# Nanobody substitutions against the lysozyme inhibitor MliC

The target is MliC, the membrane-bound inhibitor of c-type lysozyme, from Parasphingopyxis.

Target sequence: MRSMAIATTFLALGACSGGSTTDTAEPDTAGPGTDIVAPETHEAIPQAFQGRWDFTEDTCADPGSEMRLDIEADRISYYESSATPETITQTGPGALTVDHRFSGEGEEWTETLAYSLSEDGERLTVTSPDGSMSVRMRCPA

Starting nanobody, numbered sequentially along the chain: EVQLVESGGGLVQAGGSLRLSCVASGIISSKRPLAWYRQPPGNERDWVATIAGGHAQYADSVKGRFTVSRDNAKNTLYLQMNSLEPEDTATYYCWDERRRIWGQGTLVTVSS

A model of the two together, with the target as the first chain:
Amino acid sequence: MRSMAIATTFLALGACSGGSTTDTAEPDTAGPGTDIVAPETHEAIPQAFQGRWDFTEDTCADPGSEMRLDIEADRISYYESSATPETITQTGPGALTVDHRFSGEGEEWTETLAYSLSEDGERLTVTSPDGSMSVRMRCPA
Amino acid sequence: EVQLVESGGGLVQAGGSLRLSCVASGIISSKRPLAWYRQPPGNERDWVATIAGGHAQYADSVKGRFTVSRDNAKNTLYLQMNSLEPEDTATYYCWDERRRIWGQGTLVTVSS
């Protein structure tokens, strides 16, 4: 069964400000006694996440690997699908939540995935909303 | 349509062994990432093991006790569980990474 993504289009974008430090309204209203800082957003995937990722050293060398994941600044390529990141939110050190617009096998869909780096930047965990996860190592350049 | 059916769960005493099977409908390449997860009662689903391209990775909590393998001729993924502990009690699911499908689960209960 192909997953049919139900696209929910956000029509309202944040206001664009010309060239000055135009302050937008503060984004959160926290409960009493708590300071909550809104998560930082990015316009491109941070470089620490970029590169080729796969299951093992042997699968890194296998062009037919089905665990292959290539991350670029503005494109994320999985086995038999690719995505344009639409929203990139930093949720912690080495942690992102990315809203993807996927395309593959004649279909388009959206999905939110979380990306987490190990402390040394050499392993990447991808987590889906349904609780599935995959762990990859960084492939040699 | 690919379906995954787990079996082999049951009640076992601590220290015992059990082998789970996951049969896939349809032919699955040896490179297909297949995984085992488990969901302890009242908890989130946790990753257990993944096999892809003849290579396997394990969660630290099961390393050395569990072995994942596959029989490509039978379209079957196995989880051999040895030295079982009460904390291994869970519903075990297999997962097809490419198709993003779960099986229906098989319950393993480890009594102390």

All structures and effects described here come from computation, and none has been checked by experiment.

## P33W

With P33W in CDR1, the modelled interface deteriorates sharply. The proline rests against the target's E66 and M67, whereas the tryptophan mutant cannot be placed reliably. A bulky indole probably does not fit where the compact ring sits.

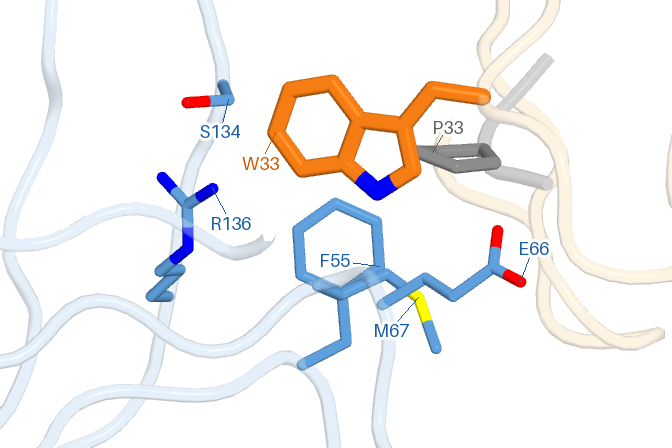
P33W near target F55, E66 and M67, with the old side chain gray, the new one orange and target residues blue. These views use one predicted model apiece and draw its polar contacts as dashes; the text follows the consensus of the predictions, so the two can differ.

## R98I

Predicted affinity rises with R98I in CDR3. The arginine lies against target Y79 and E80 and forms salt bridges with E80 and E105. Isoleucine gives up those bridges, keeps Y79 and adds contact with target E66, suggesting that close nonpolar packing is worth more here than charge pairing. This mutant becomes the parent sequence.

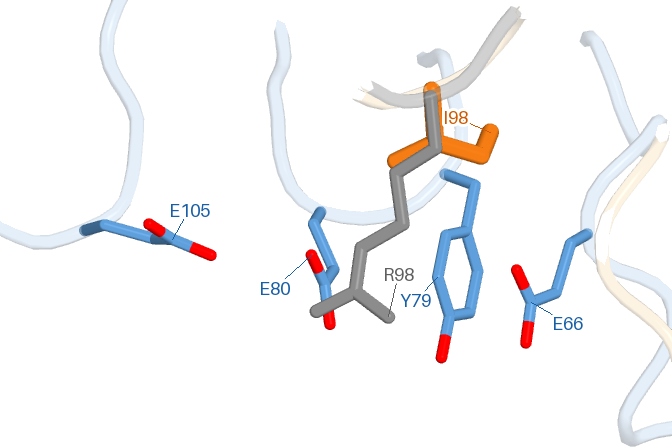
R98I with target E66, Y79, E80 and E105.

## I98L

Computed binding goes down with I98L, so isoleucine stays. Leucine still meets target Y79 but loses E66. Elsewhere, binder E97 gains a hydrogen bond to target S134 and binder R99 a salt bridge to target E105, while framework W47 leaves target M133. Isoleucine's β-branched shape seems to matter, beyond its hydrophobicity.

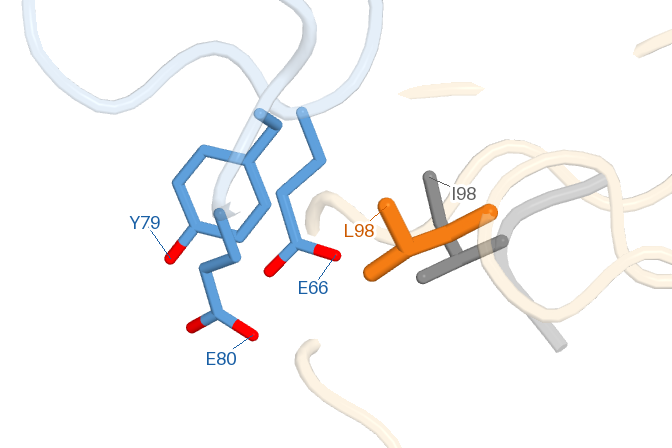
I98L beside target E66, Y79 and E80.

## Q57K

The CDR2 substitution Q57K makes predicted affinity fall steeply. Glutamine lies against target F55 and hydrogen-bonds to its backbone; with lysine, no dependable binding mode emerges. A charged amine may be a poor substitute for the neutral amide.

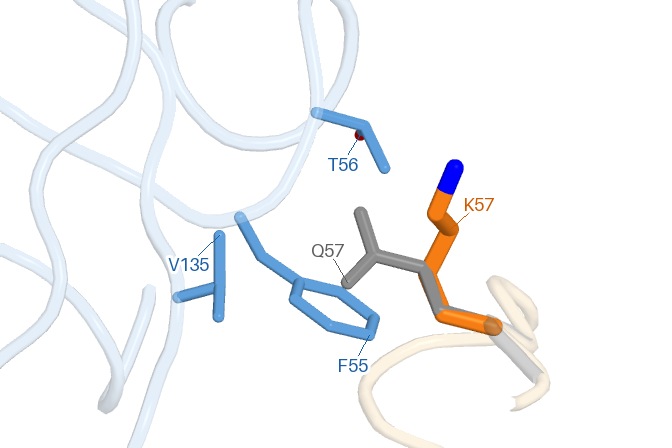
Q57K, overlaid on the parent's pose, with target F55, T56 and V135.

## Q57M

Q57M sends computed binding far down, leaving the nanobody's position uncertain. Methionine is about glutamine's size but cannot reproduce its hydrogen bond to the target backbone. Together with the lysine result, this points to a need for the amide itself.

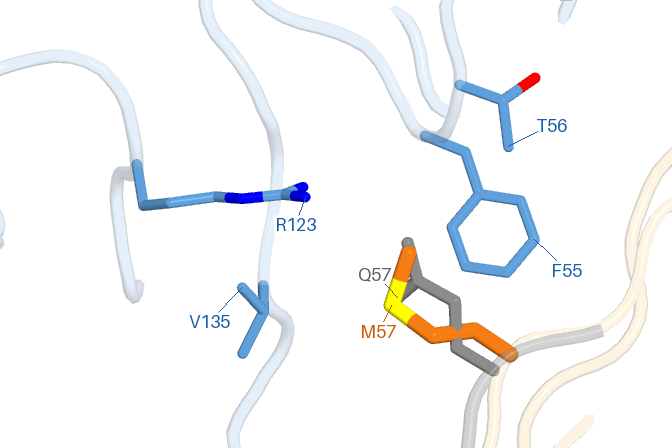
Q57M among target F55, T56, R123 and V135.

## P33L

The modelled interface deteriorates badly with P33L, and no trustworthy complex is found. Leucine is much smaller than tryptophan, yet it cannot replace proline against target E66 and M67 either. Space may be very tight, or the loop may depend on proline's rigid backbone.

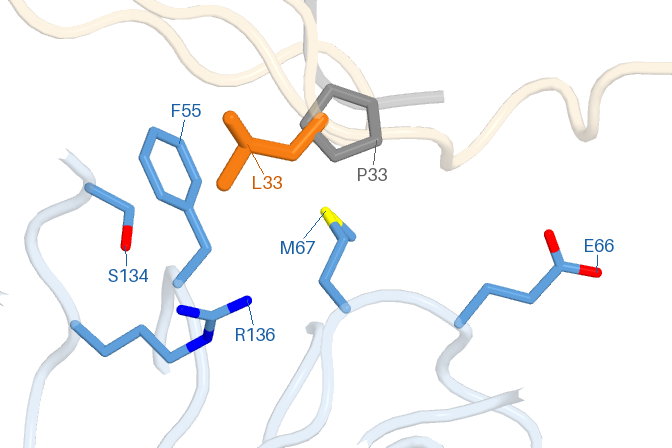
P33L with target F55, E66 and M67.

## A52D

A52D in CDR2 brings a large fall in predicted affinity. The alanine methyl touches target F55, while the aspartate mutant has no well-defined placement. Pressing a carboxylate against an aromatic ring probably costs hydration and returns little.

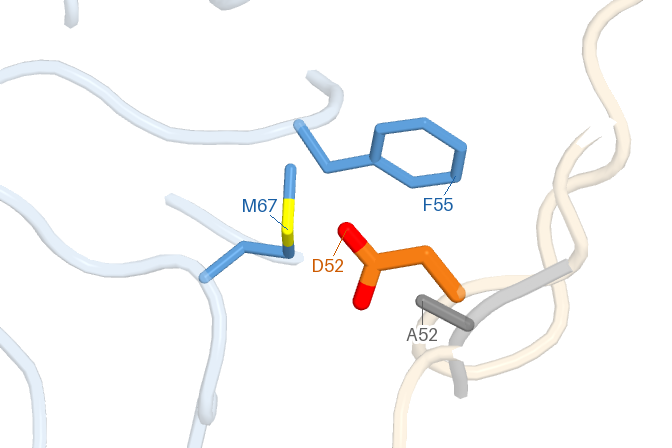
A52D, superimposed on the parent's pose, near target F55 and M67.

## S29K, A52L and R100F

When S29K, A52L and R100F are combined, computed binding drops sharply. In the parent sequence, CDR1's S29 hydrogen-bonds to target E66, A52 touches target F55, and CDR3's R100 pairs with target E111 and hydrogen-bonds to S128. The mutant cannot be docked with confidence, and the loss cannot be assigned to any one substitution.

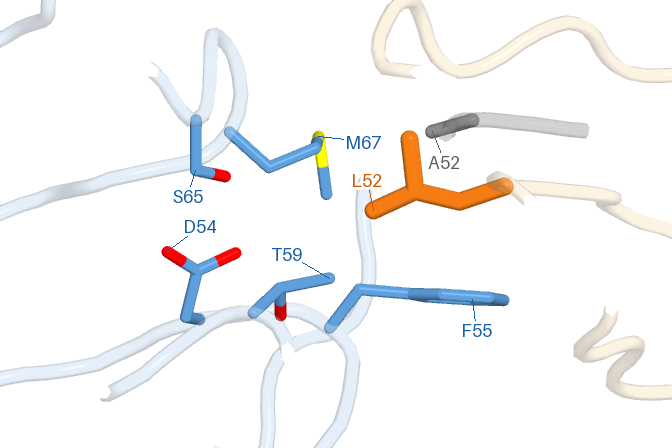
The A52L substitution with target F55, S65 and M67.

## K31Y

Predicted affinity falls with K31Y in CDR1. Lysine forms a salt bridge with target D62 and runs alongside G64 and E66. Tyrosine keeps these neighbours and hydrogen-bonds to D62, but it is neutral, and this acidic loop appears to prefer a positive charge.

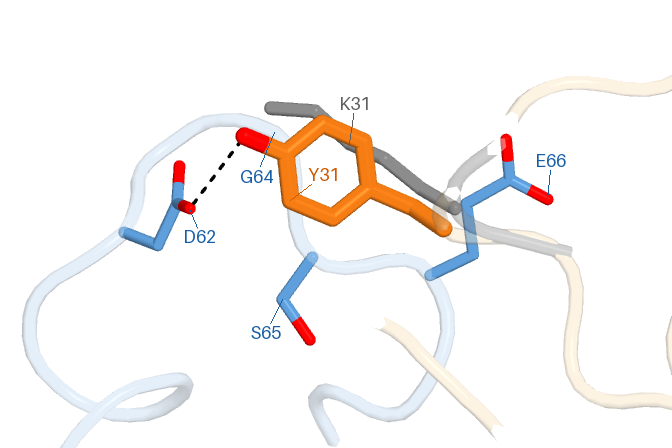
K31Y against target D62, G64, S65 and E66.

## H55D, A56T and E97F

The modelled interface improves with H55D and A56T in CDR2 plus E97F in CDR3. Binder H55 contacts target F55, T56 and D58; aspartate keeps the first two and hydrogen-bonds to target T56, although it sits near the like charge of D58. Binder position 56 only grazes target F55 before and after. F97 settles against target S134, which the glutamate merely brushed along with M67, M133 and R136. Binder R100 loses its hydrogen bond to target S128.

The new hydrogen bond and the firmer packing could both help, but their shares cannot be separated. All three substitutions enter the parent sequence.

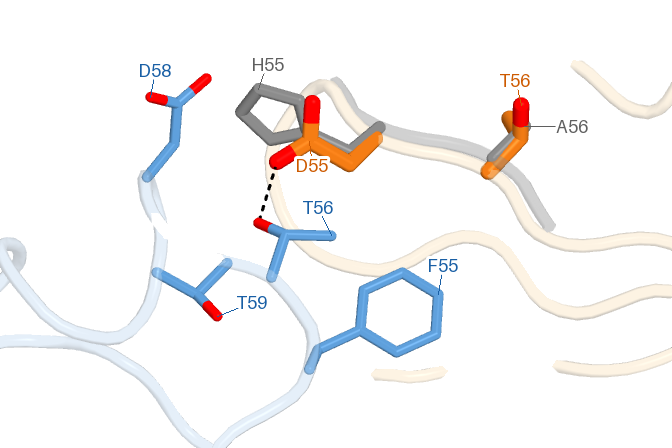
H55D and A56T facing target F55, T56, D58 and T59.

## K31Q

With K31Q, computed binding goes down steeply and the binding mode becomes unclear. Glutamine lacks the charge that pairs lysine with target D62. Tyrosine lacks it too but does less harm, perhaps because its ring offers more surface to the target loop.

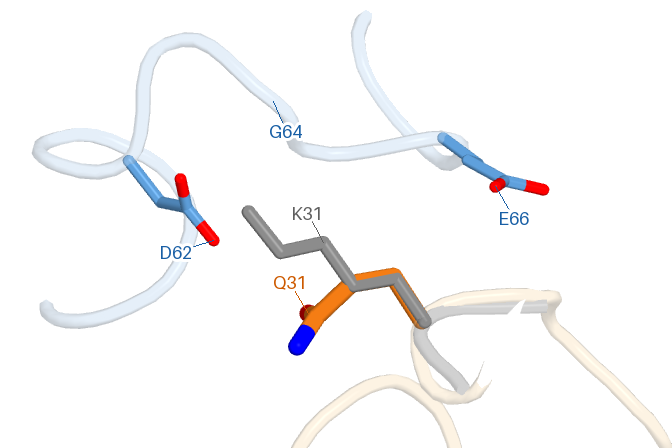
K31Q, laid over the parent's pose, with target D62, G64 and E66.

## A52V, D55Y and I98L

Together, A52V, D55Y and I98L lower predicted affinity. V52 adds target M67 to its F55 contact. Y55 spreads over target F55, T56, D58 and T59, hydrogen-bonding to D58 instead of T56. L98 again loses target E66. Since I98L is unfavorable alone in an earlier parent sequence, it may contribute, but the other two effects remain unresolved.

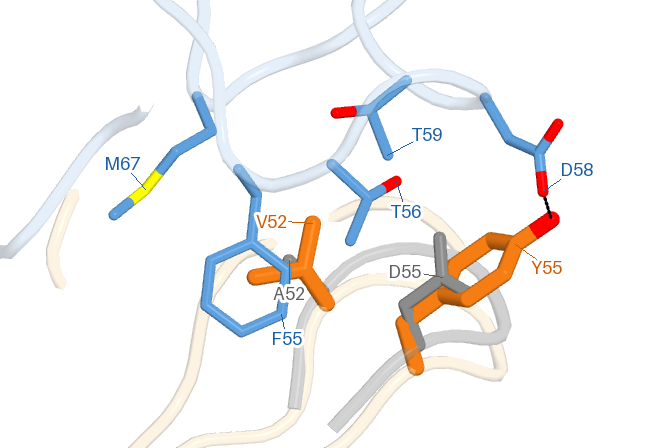
D55Y and A52V with target F55, T56, D58, T59 and M67.

## F97M

Computed binding goes up with F97M, which is carried forward. Phenylalanine contacts target S134, while methionine reaches both S134 and M67, plausibly because its flexible chain follows the surface better than a rigid ring. The gain comes even though framework W102 no longer rests against target D130 and S132.

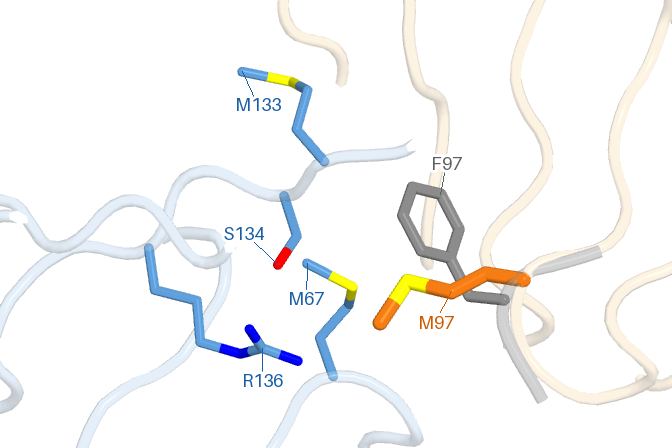
F97M amid target M67, M133, S134 and R136.

## R100L

R100L causes the modelled interface to deteriorate severely, with no reliable arrangement of the two chains. Leucine cannot form the arginine's salt bridge with target E111. That charge pair seems to be an anchor, unlike those given up at binder position 98.

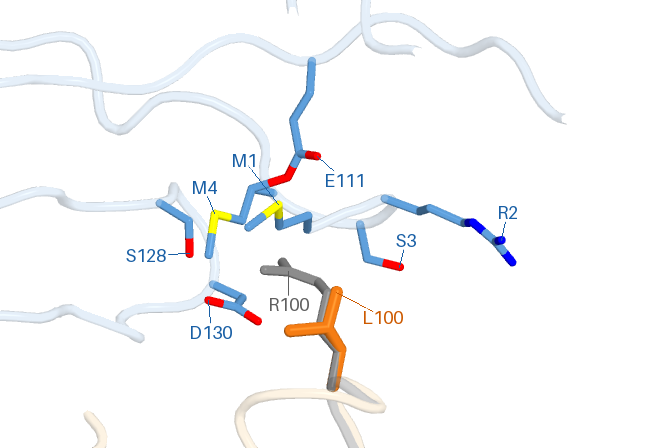
R100L, overlaid on the parent's pose, with target E111, S128 and D130.

## D55R

With D55R, predicted affinity falls. Arginine replaces the like-charge approach to target D58 with a salt bridge, and binder W102 regains target S132, so the contacts do not readily explain the result. The hydrogen bond to target T56 is lost, however, as it is with tyrosine, and may count for more than charge matching.

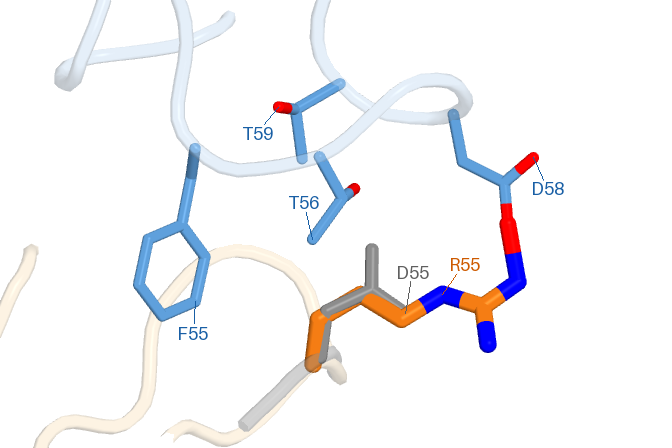
D55R beside target F55, T56, D58 and T59.

## I98S

Computed binding plunges with I98S, and the nanobody has no convincing placement. Serine is probably too small and polar to cover target E66 and Y79 as isoleucine does.

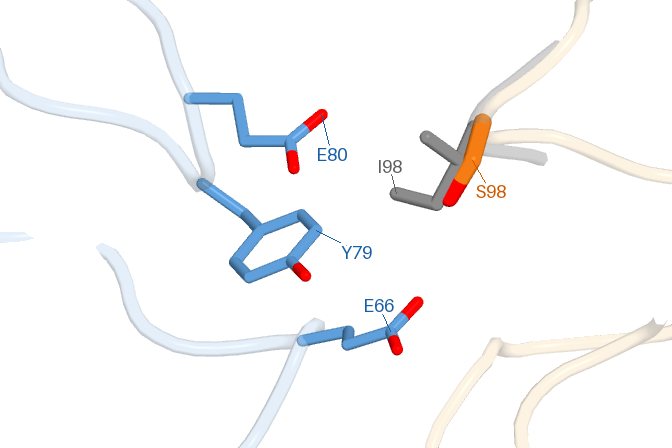
I98S, superimposed on the parent's pose, with target E66, Y79 and E80.

## K31Y, A52Y and D55R

Combining K31Y, A52Y and D55R makes the modelled interface deteriorate greatly, leaving the complex ill-defined. The substitutions remove the charge that pairs with target D62, put a large ring beside target F55 and take away the aspartate that bonds to target T56. K31Y and D55R are each unfavorable alone; crowding by Y52 may add to this, but it is not tested separately.

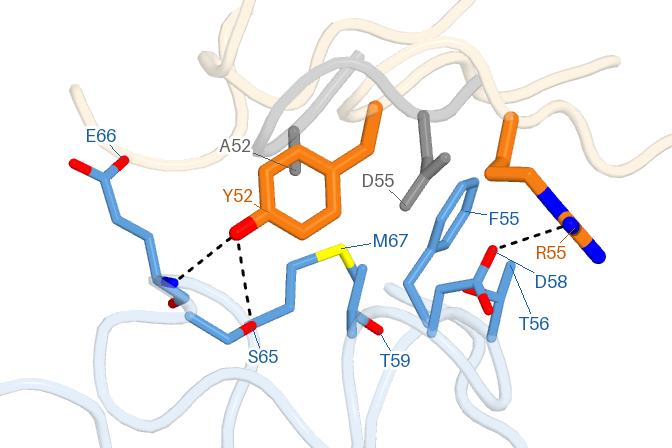
A52Y and D55R with target F55, T56, D58 and M67.

## P33R

Predicted affinity falls drastically with P33R, and no credible binding mode remains. Arginine could in principle pair with target E66, yet it fares like tryptophan and leucine. Proline's compactness or backbone constraint is the likely common explanation.

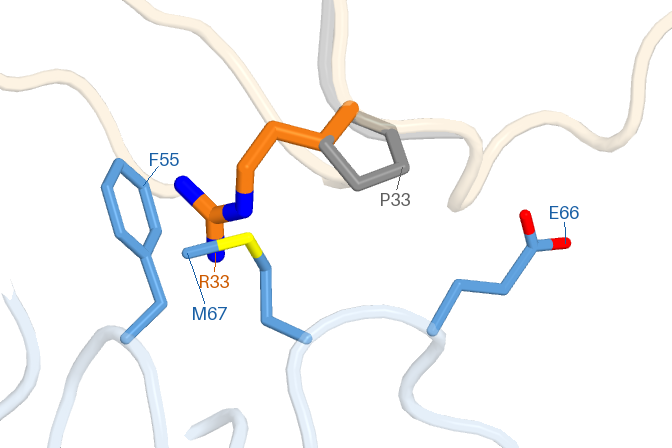
P33R, laid over the parent's pose, near target F55, E66 and M67.

## Final sequence

The best design is the F97M mutant, which carries H55D, A56T, E97M and R98I relative to the start. Its predicted affinity is far higher than the starting nanobody's, and its interface is modelled with confidence.

Final nanobody: EVQLVESGGGLVQAGGSLRLSCVASGIISSKRPLAWYRQPPGNERDWVATIAGGDTQYADSVKGRFTVSRDNAKNTLYLQMNSLEPEDTATYYCWDMIRRIWGQGTLVTVSS

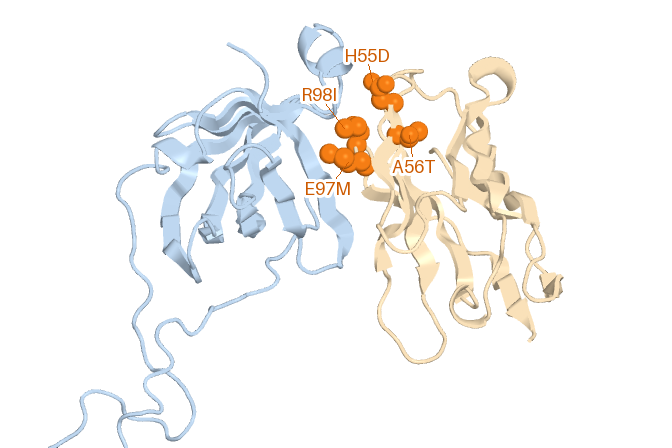
The final complex, with the target pale blue, the binder pale orange and side chains that differ from the start as orange spheres.

## What the predictions favor

At the target's acidic loop, the predictions favor a polar, positively charged CDR1. Binder K31 pairs with target D62, while S29 and R32 engage target E66. Proline at 33, against target E66 and M67, is preferred to every replacement tried.

Around target F55, they favor a small nonpolar residue at binder position 52, alongside T50, and glutamine at 57, which in the final model hydrogen-bonds to the backbone of target V135. At binder position 55, aspartate bonded to target T56 is preferred to arginine, despite nearby target D58.

In CDR3, shape and charge matter at different places: flexible methionine at 97 for target M67 and S134, branched isoleucine at 98 for target E66 and Y79, and arginine at 100 for target E111. Binder Y37, W47 and W95 cover target S132 and M133, though no mutant tests them.

The models argue against neutralizing binder positions 31 or 100, replacing P33 or Q57, putting an acid at 52, and shrinking 98 to serine. They also show that an added salt bridge or a broader contact area need not raise predicted affinity.